# A minibinder at the surface of ferredoxin

The target is ferredoxin, a small iron-sulfur protein that carries electrons. The site considered here combines helix, strand and loop, with acidic side chains lying beside exposed nonpolar ones.

Target sequence: MPYVITQACVDVMDKSCMEECPADCIYEGDRMLYIQPDECVECGRCEPVCPQISIFHHEDLPEEGRRFERINAEFFTLGLGGEPLGSPGGARKVGRVGHDHPEAVA

Starting sequence of the 70-residue minibinder: SERERREAKARAKELIREYPGLSPEELLDKFIEENPDEDDTEFLFFAVHVAKLLGSPYDYREIKRRIERR

A model of the two together, with the target as the first chain:
Amino acid sequence: MPYVITQACVDVMDKSCMEECPADCIYEGDRMLYIQPDECVECGRCEPVCPQISIFHHEDLPEEGRRFERINAEFFTLGLGGEPLGSPGGARKVGRVGHDHPEAVA
Amino acid sequence: SERERREAKARAKELIREYPGLSPEELLDKFIEENPDEDDTEFLFFAVHVAKLLGSPYDYREIKRRIERR
């Protein structure tokens, strides 16, 4: 299991993590960013660059952010704004998706 | 890397316990002094884990600058 972006990202979206990600697997929703769990190579370069400390290795998730492991994954597998994103293989080519997982922003 | 994350996390816990009066910045200086040959990635992991464990403010640019000046 990969790195996970949690609630502290909501309405901040600093994006320094996207600049650091060698797999380009951090995707832009509307109010937060999401890590594609199958594309993440677990390098951890994204974790220390977030000014909100929103990013955790899945083993280090605090209890209050545990649900975000599922939320990050479901952003890609649910058809939230049409067809599921799946594993596009690059966030820069996809750009801003324009929606969020409903539980991330509820 | 996963090795660097695990080592940095373990050392953060140890140094916080060993030096309970040090600030996050002083703890980072201590870790760098102990590990002068480690790369910047491990120092960055150390700094973010200290911030998480202590619930302290975190300034990535200042931390990065501090590491680069070593």
């Amino acid at each position: 299991m990969p790195y996970v972006i949690t609630q502290a990202c909501v309405d901040v979206m600093d994006k320094s993590c996207m600049e650091e990600c060698p797999a380009d697997c951090i995707y832009e929703g509307d109010r937060m960013l999401y890590i594609q769990p199958d594309e993440c190579v677990e390098c951890g370069r994204c974790e220390p660059v977030c000014p909100q400390i929103s990013i955790f290795h899945h083993e280090d998730l605090p209890e209050e952010g545990r649900r975000f492991e599922r939320i990050n994954a479901e952003f890609f597998t649910l058809g939230l704004g049409g067809e599921p994103l799946g594993s596009p293989g690059g966030a820069r080519k996809v750009g801003r998706v324009g929606h969020d997982h409903p539980e991330a922003v509820a | 890397s996963e090795r660097e994350r695990r080592e940095a996390k373990a050392r953060a816990k140890e140094l916080i316990r060993e030096y309970p009066g040090l600030s996050p910045e002083e703890l980072l200086d201590k870790f760098i002094e102990e590990n002068p040959d480690e790369d910047d990635t491990e120092f960055l992991f150390f700094a973010v884990h200290v911030a998480k464990l202590l619930g302290s403010p975190y300034d990535y640019r200042e931390i990065k600058r501090r590491i680069e000046r070593r």

All structures and binding outcomes described here come from computation, not experiment. Each variant is made from the running best and compared with it.

## The binder's helices and loop

The first variant combines Glu42Tyr and Phe43Tyr in binder helix 3 with Tyr60Pro in helix 4. The starting design has no reliable placement on the target, so the old residues have no assignable contacts. By the model, the variant is far more likely to bind, and it becomes the running best. Pro60 rests against target Val49 and Pro51, while neither new tyrosine holds a contact. Proline's compact ring plausibly suits this nonpolar patch, although this variant cannot separate the three replacements.

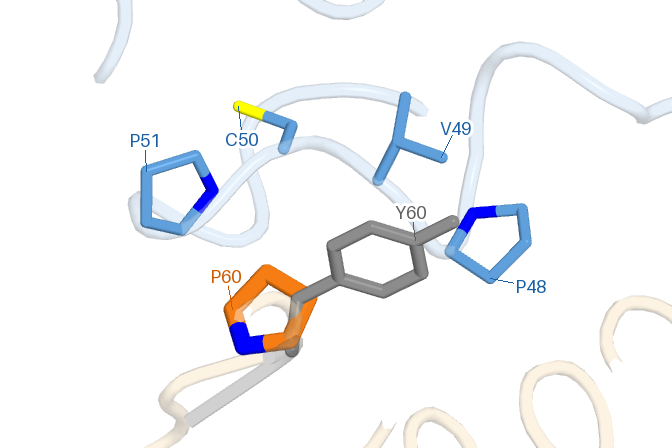
Tyr60Pro beside target Pro48, Val49, Cys50 and Pro51, with the old side chain gray, the new one orange and target residues blue. Throughout, dashed lines are the polar contacts of just the one model drawn; the discussion ignores those that don't recur across predictions.

Glu2His, Lys9Asn and Tyr58Met come next. Binder Glu2 grazes target Tyr3 and Glu42, and Lys9 forms a salt bridge with target Asp60. Tyr58, in a loop, lies against target Pro48 and Ile53 and hydrogen-bonds to that proline's backbone. Predicted binding becomes far less likely, and the replacements are dropped. No dependable pose remains. Methionine cannot supply tyrosine's hydrogen bond, which may be part of the cause.

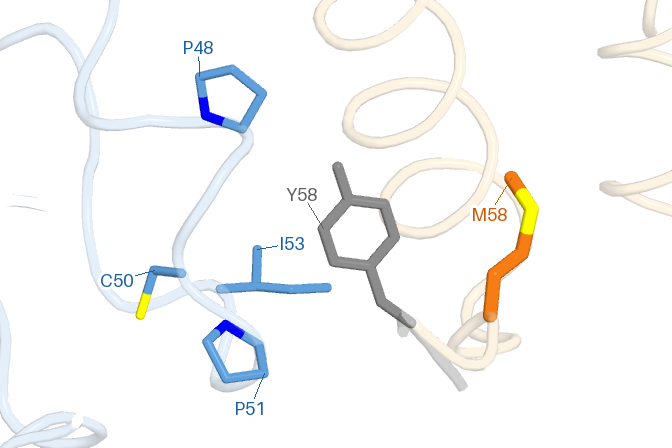
Tyr58Met, laid onto the earlier design's pose, near target Pro48, Pro51 and Ile53.

## Polar contacts of helices 1 and 4

Arg5Ala and Arg61Glu replace two binder arginines. Arg5, in helix 1, hydrogen-bonds to target Tyr3, leans on His57 and pairs with Asp60; Arg61, in helix 4, pairs with target Asp14 and hydrogen-bonds to Ser16. The model finds this variant less likely to bind, and it is set aside. Neither new residue keeps a contact, though binder Lys9 gains a salt bridge to target Glu47. Losing positive charge beside an acidic surface is a plausible cost.

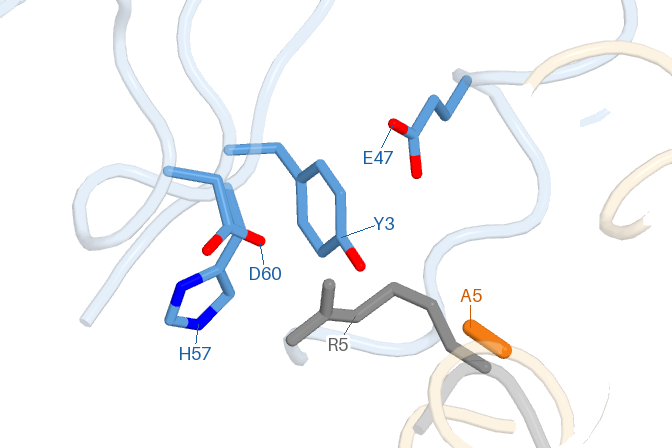
Arg5Ala with target Tyr3, Glu47, His57 and Asp60.

Lys9Ile changes only the helix 1 lysine that pairs with target Asp60. The resulting design is far more likely to bind in the model and becomes the running best. Ile9 has no lasting contact, but binder Arg5 gains a salt bridge and His49 a hydrogen bond, both to target Glu47, while binder Arg61 loses its bridge to target Asp14. The benefit appears indirect: removing a neighboring positive charge may let Arg5 settle between two target carboxylates.

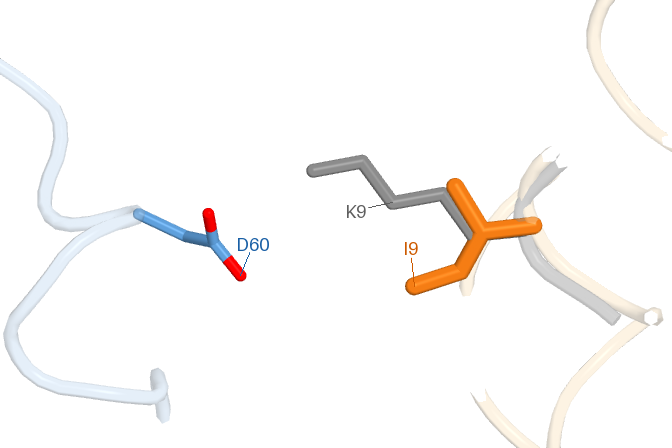
Lys9Ile beside target Asp60.

Glu2Gln neutralizes the binder residue that brushes target Tyr3 and Glu42. The computed likelihood of binding is about unchanged, so the running best stands. Gln2 hydrogen-bonds to target Tyr3, and binder Val48 loses contact with target Glu47. These changes may offset each other, or both may matter little.

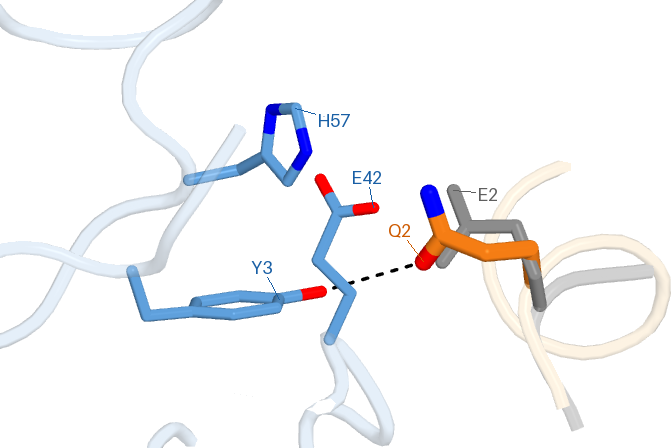
Glu2Gln with target Tyr3, Glu42 and His57.

## The target surface from Glu47 to Phe56

Pro60Met puts a long, flexible side chain where the binder's proline meets target Val49 and Pro51. By the model, binding is far less likely, and proline stays. The variant cannot be placed with confidence, suggesting that nonpolar character alone is insufficient here.

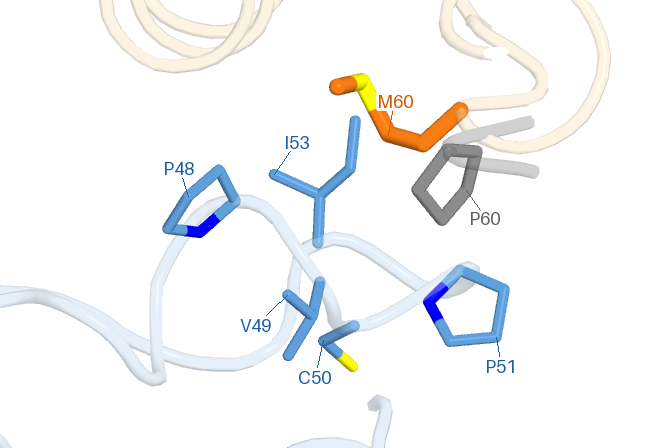
Pro60Met near target Pro48, Val49, Pro51 and Ile53.

Another variant joins Phe45Tyr and Lys52Ser in helix 3 with Ser56Asp in the loop. Binder Phe45 covers target Gly44 and Pro48, and Ser56 skims target Ile53. Binder Lys52 lies along target Glu47, Ile53 and Phe56, forming a salt bridge with Glu47 and a hydrogen bond to the backbone of Ile55. The combination is predicted to be far less likely to bind and is discarded. It has no settled pose. Serine probably cannot span lysine's contacts, though the added hydroxyl and negative charge may also contribute.

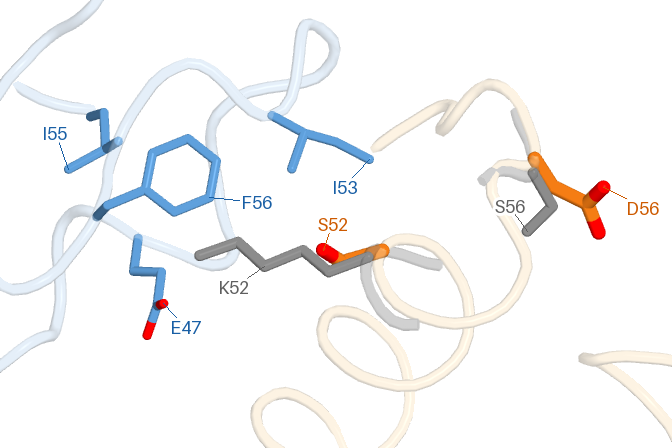
Lys52Ser and Ser56Asp, laid onto the earlier design's pose, with target Glu47, Ile53, Ile55 and Phe56.

Pro60Val brings a small, branched side chain to the binder position facing target Val49 and Pro51. This variant is less likely to bind, according to the model, and is not kept. Valine touches the same two residues, so contacts do not explain the loss. Proline's ring shape or its restraint of the backbone may matter.

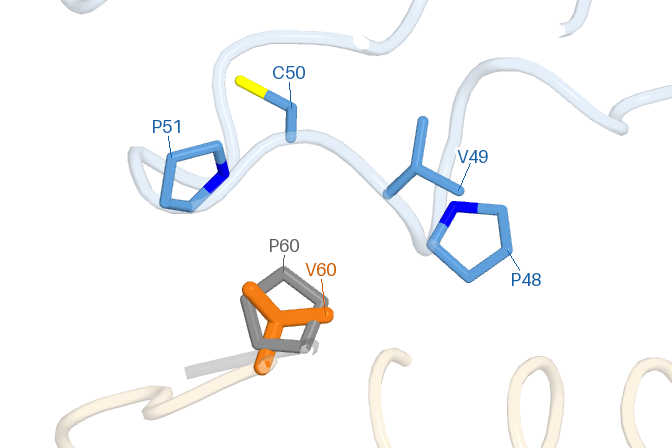
Pro60Val beside target Pro48, Val49, Cys50 and Pro51.

Pro60Tyr restores the starting residue at that same contact with target Val49 and Pro51. Modelled binding becomes far less likely, leaving the running best unchanged. Tyrosine lies against target Pro48 and Val49 and loses Pro51, perhaps because its ring is too large to sit as proline does. This reversal supports a role for Pro60 in the first variant's gain.

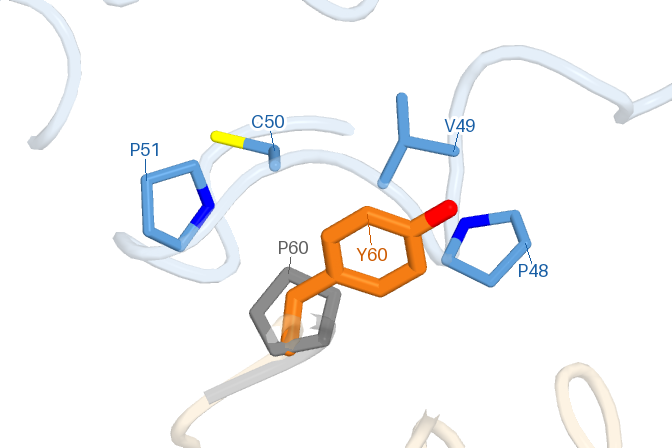
Pro60Tyr with target Pro48, Val49, Cys50 and Pro51.

## Binder side chains around target Glu47

Arg5His replaces the binder arginine that both contacts and hydrogen-bonds to target Tyr3 while bridging Glu47 and Asp60. The model judges the variant less likely to bind, and arginine is retained. His5 only grazes target Tyr3. Shorter and mostly uncharged, histidine seems unable to serve the two carboxylates.

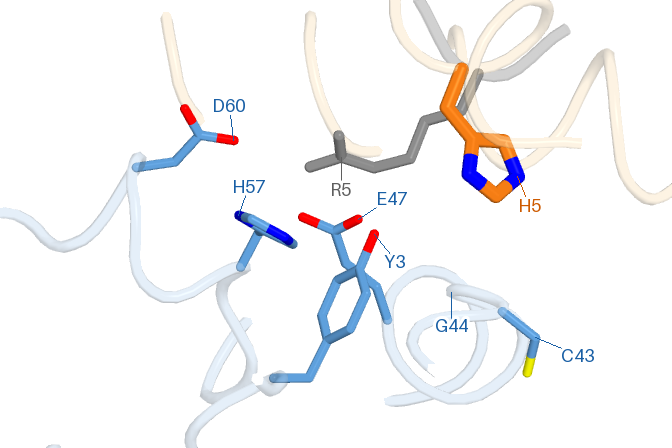
Arg5His among target Tyr3, Glu47, His57 and Asp60.

Leu44Tyr, Phe45Tyr and Lys52Ala all fall in binder helix 3. Leu44 touches target Pro48, Phe45 touches target Gly44 and Pro48, and Lys52 engages target Glu47, Ile53, Ile55 and Phe56. Together they make predicted binding far less likely, and none is carried forward. No reliable pose emerges. Both variants that remove Lys52 also carry Phe45Tyr, so the lysine's importance, though chemically plausible, is not isolated.

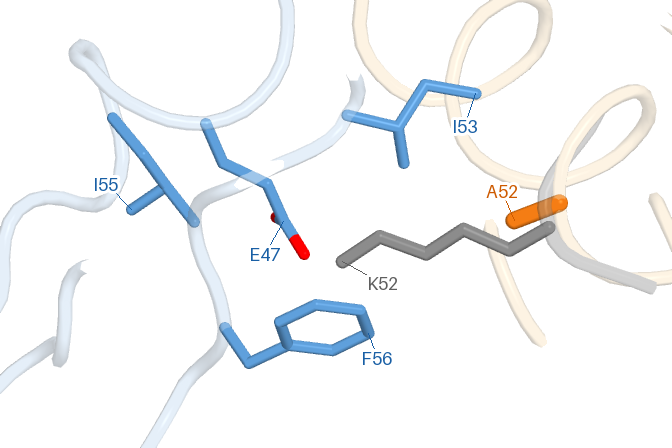
Lys52Ala, laid onto the earlier design's pose, near target Glu47, Ile53, Ile55 and Phe56.

Tyr42Met, His49Phe and Arg61Glu are made together. Of the old binder residues, only His49 in helix 3 has a steady partner, lying against target Glu47 and hydrogen-bonding to it. This design is far less likely to bind by the model and is dropped. Phe49 still touches that glutamate without the hydrogen bond, binder Val48 loses it, and Met42 and Glu61 hold no contacts. A nonpolar ring beside a carboxylate may be unfavorable, as may the extra negative charge.

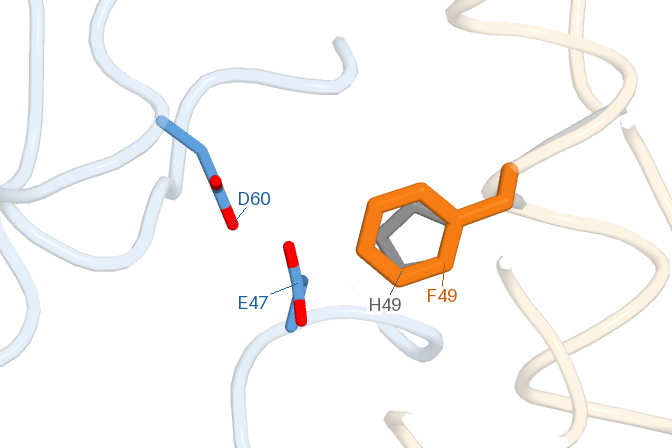
His49Phe with target Glu47 and Asp60.

## Target Pro48 and its surroundings

Glu2Gln returns alongside Thr41Met. Binder Glu2 lightly touches target Tyr3 and Glu42, while Thr41 in helix 3 has no steady partner. The pair makes binding more likely in the model, and both enter the running best. Met41 reaches target Arg45 and Pro48; Gln2 brushes target Tyr3, Glu42 and His57; binder Val48 loses target Glu47. Since Glu2Gln alone changes little, the gain probably comes from methionine extending the packed surface.

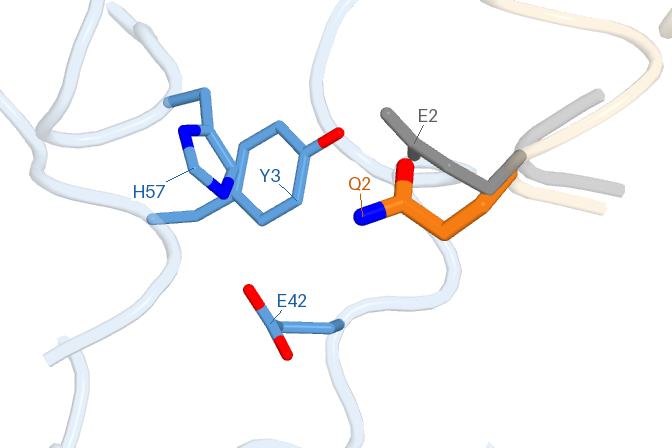
Glu2Gln near target Tyr3, Glu42 and His57.

The next variant carries Gln2Arg, Leu44Phe and Val48Tyr. Binder Gln2 skims target Tyr3, Glu42 and His57, while Leu44 and Val48 both meet target Pro48. Binding is computed to be far less likely, and the running best holds. Yet contacts appear: Arg2 pairs with target Glu42, Phe44 meets target Pro48 and Val49, and Tyr48 meets target Glu47 and Pro48. Binder Phe45 gains target Arg45, and Met41 trades target Pro48 for Glu20. Meanwhile, binder Arg5 loses its bridge to target Asp60, and His49 its hydrogen bond to target Glu47. The larger rings may shift the binder away from these polar partners.

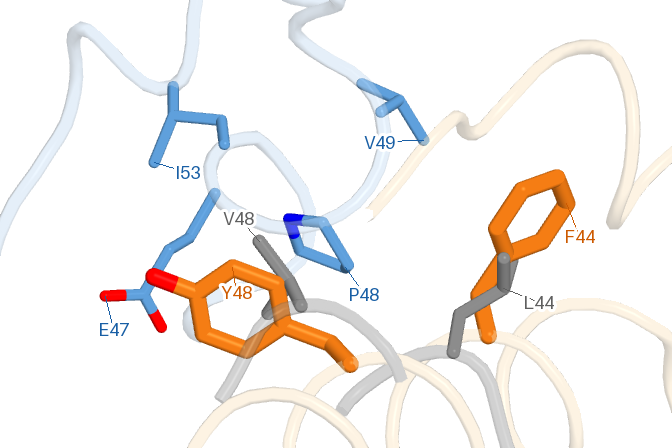
Val48Tyr and Leu44Phe with target Glu47, Pro48, Val49 and Ile53.

Ser56Trp and Pro60Trp replace the loop serine that grazes target Ile53 and the proline on target Val49 and Pro51. The model makes this variant far less likely to bind, and it is not retained. Trp56 finds no stable contact. Trp60 touches target Val49 and hydrogen-bonds to its backbone but loses Pro51, while binder Val48 regains target Glu47. The result fits a preference for compactness at binder position 60, although Trp56 may share responsibility.

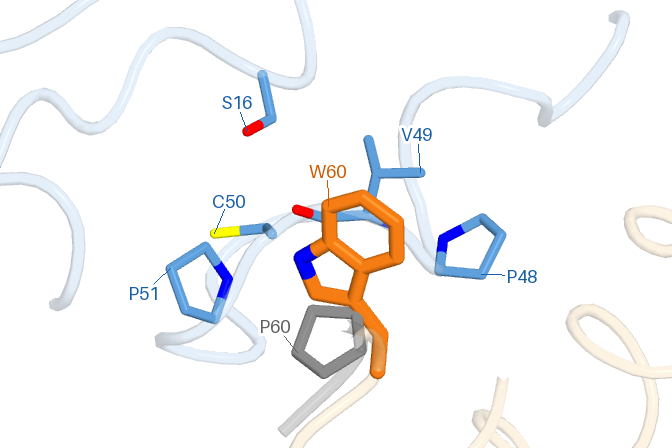
Pro60Trp beside target Ser16, Pro48, Val49 and Pro51.

Arg5His, Met41Ile and Leu44Met alter helices 1 and 3. Binder Arg5 engages target Tyr3, Glu47 and Asp60, Met41 covers target Arg45 and Pro48, and Leu44 touches that same proline. The variant is less likely to bind, by the model, and is set aside. His5 and Ile41 make only glancing contacts, Met44 keeps target Pro48, and binder Val48 regains target Glu47. Arg5His is unfavorable alone and could account for the loss, leaving the other replacements' effects uncertain.

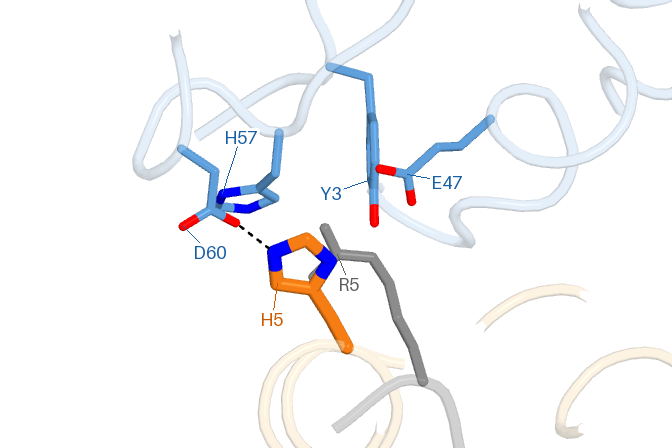
Arg5His with target Tyr3, Glu47, His57 and Asp60.

## The whole interface

The best design overall carries Glu2Gln, Lys9Ile, Thr41Met, Glu42Tyr, Phe43Tyr and Tyr60Pro. It has a confidently predicted interface and, by the model, is far more likely to bind than the starting design.

Its sequence: SQRERREAIARAKELIREYPGLSPEELLDKFIEENPDEDDMYYLFFAVHVAKLLGSPYDPREIKRRIERR

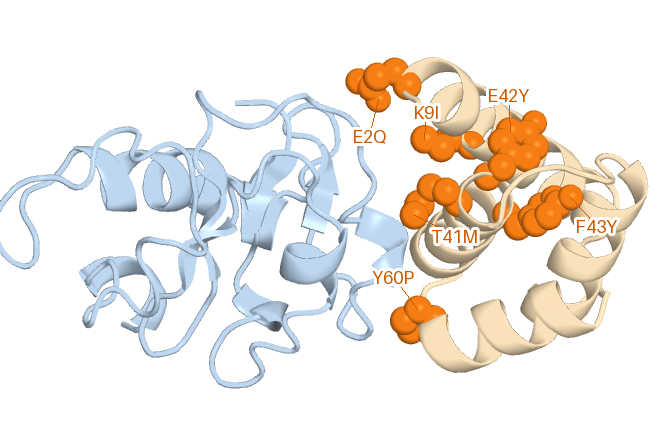
The whole final complex, with the target pale blue, the binder pale orange and side chains that differ from the start as orange spheres.

The predictions favor a binder that surrounds target Pro48 with nonpolar surface, here from Met41, Leu44, Phe45, Val48 and Tyr58, whose hydroxyl can also bond to the target backbone. At binder position 60 they favor proline against target Val49 and Pro51; valine costs less than the larger residues tried. The acidic part of the site is best matched by long positive side chains and a hydrogen-bond donor: binder Arg5 between target Glu47 and Asp60, with binder Lys52 and His49 also on Glu47. Binder position 9 does better with isoleucine than lysine, despite giving up a salt bridge.

The predictions disfavor shortening Arg5 or replacing Pro60. Less certainly, because those replacements come in combinations, they disfavor larger aromatic side chains at binder positions 44, 45 and 48, and the loss of His49, Lys52 or Tyr58.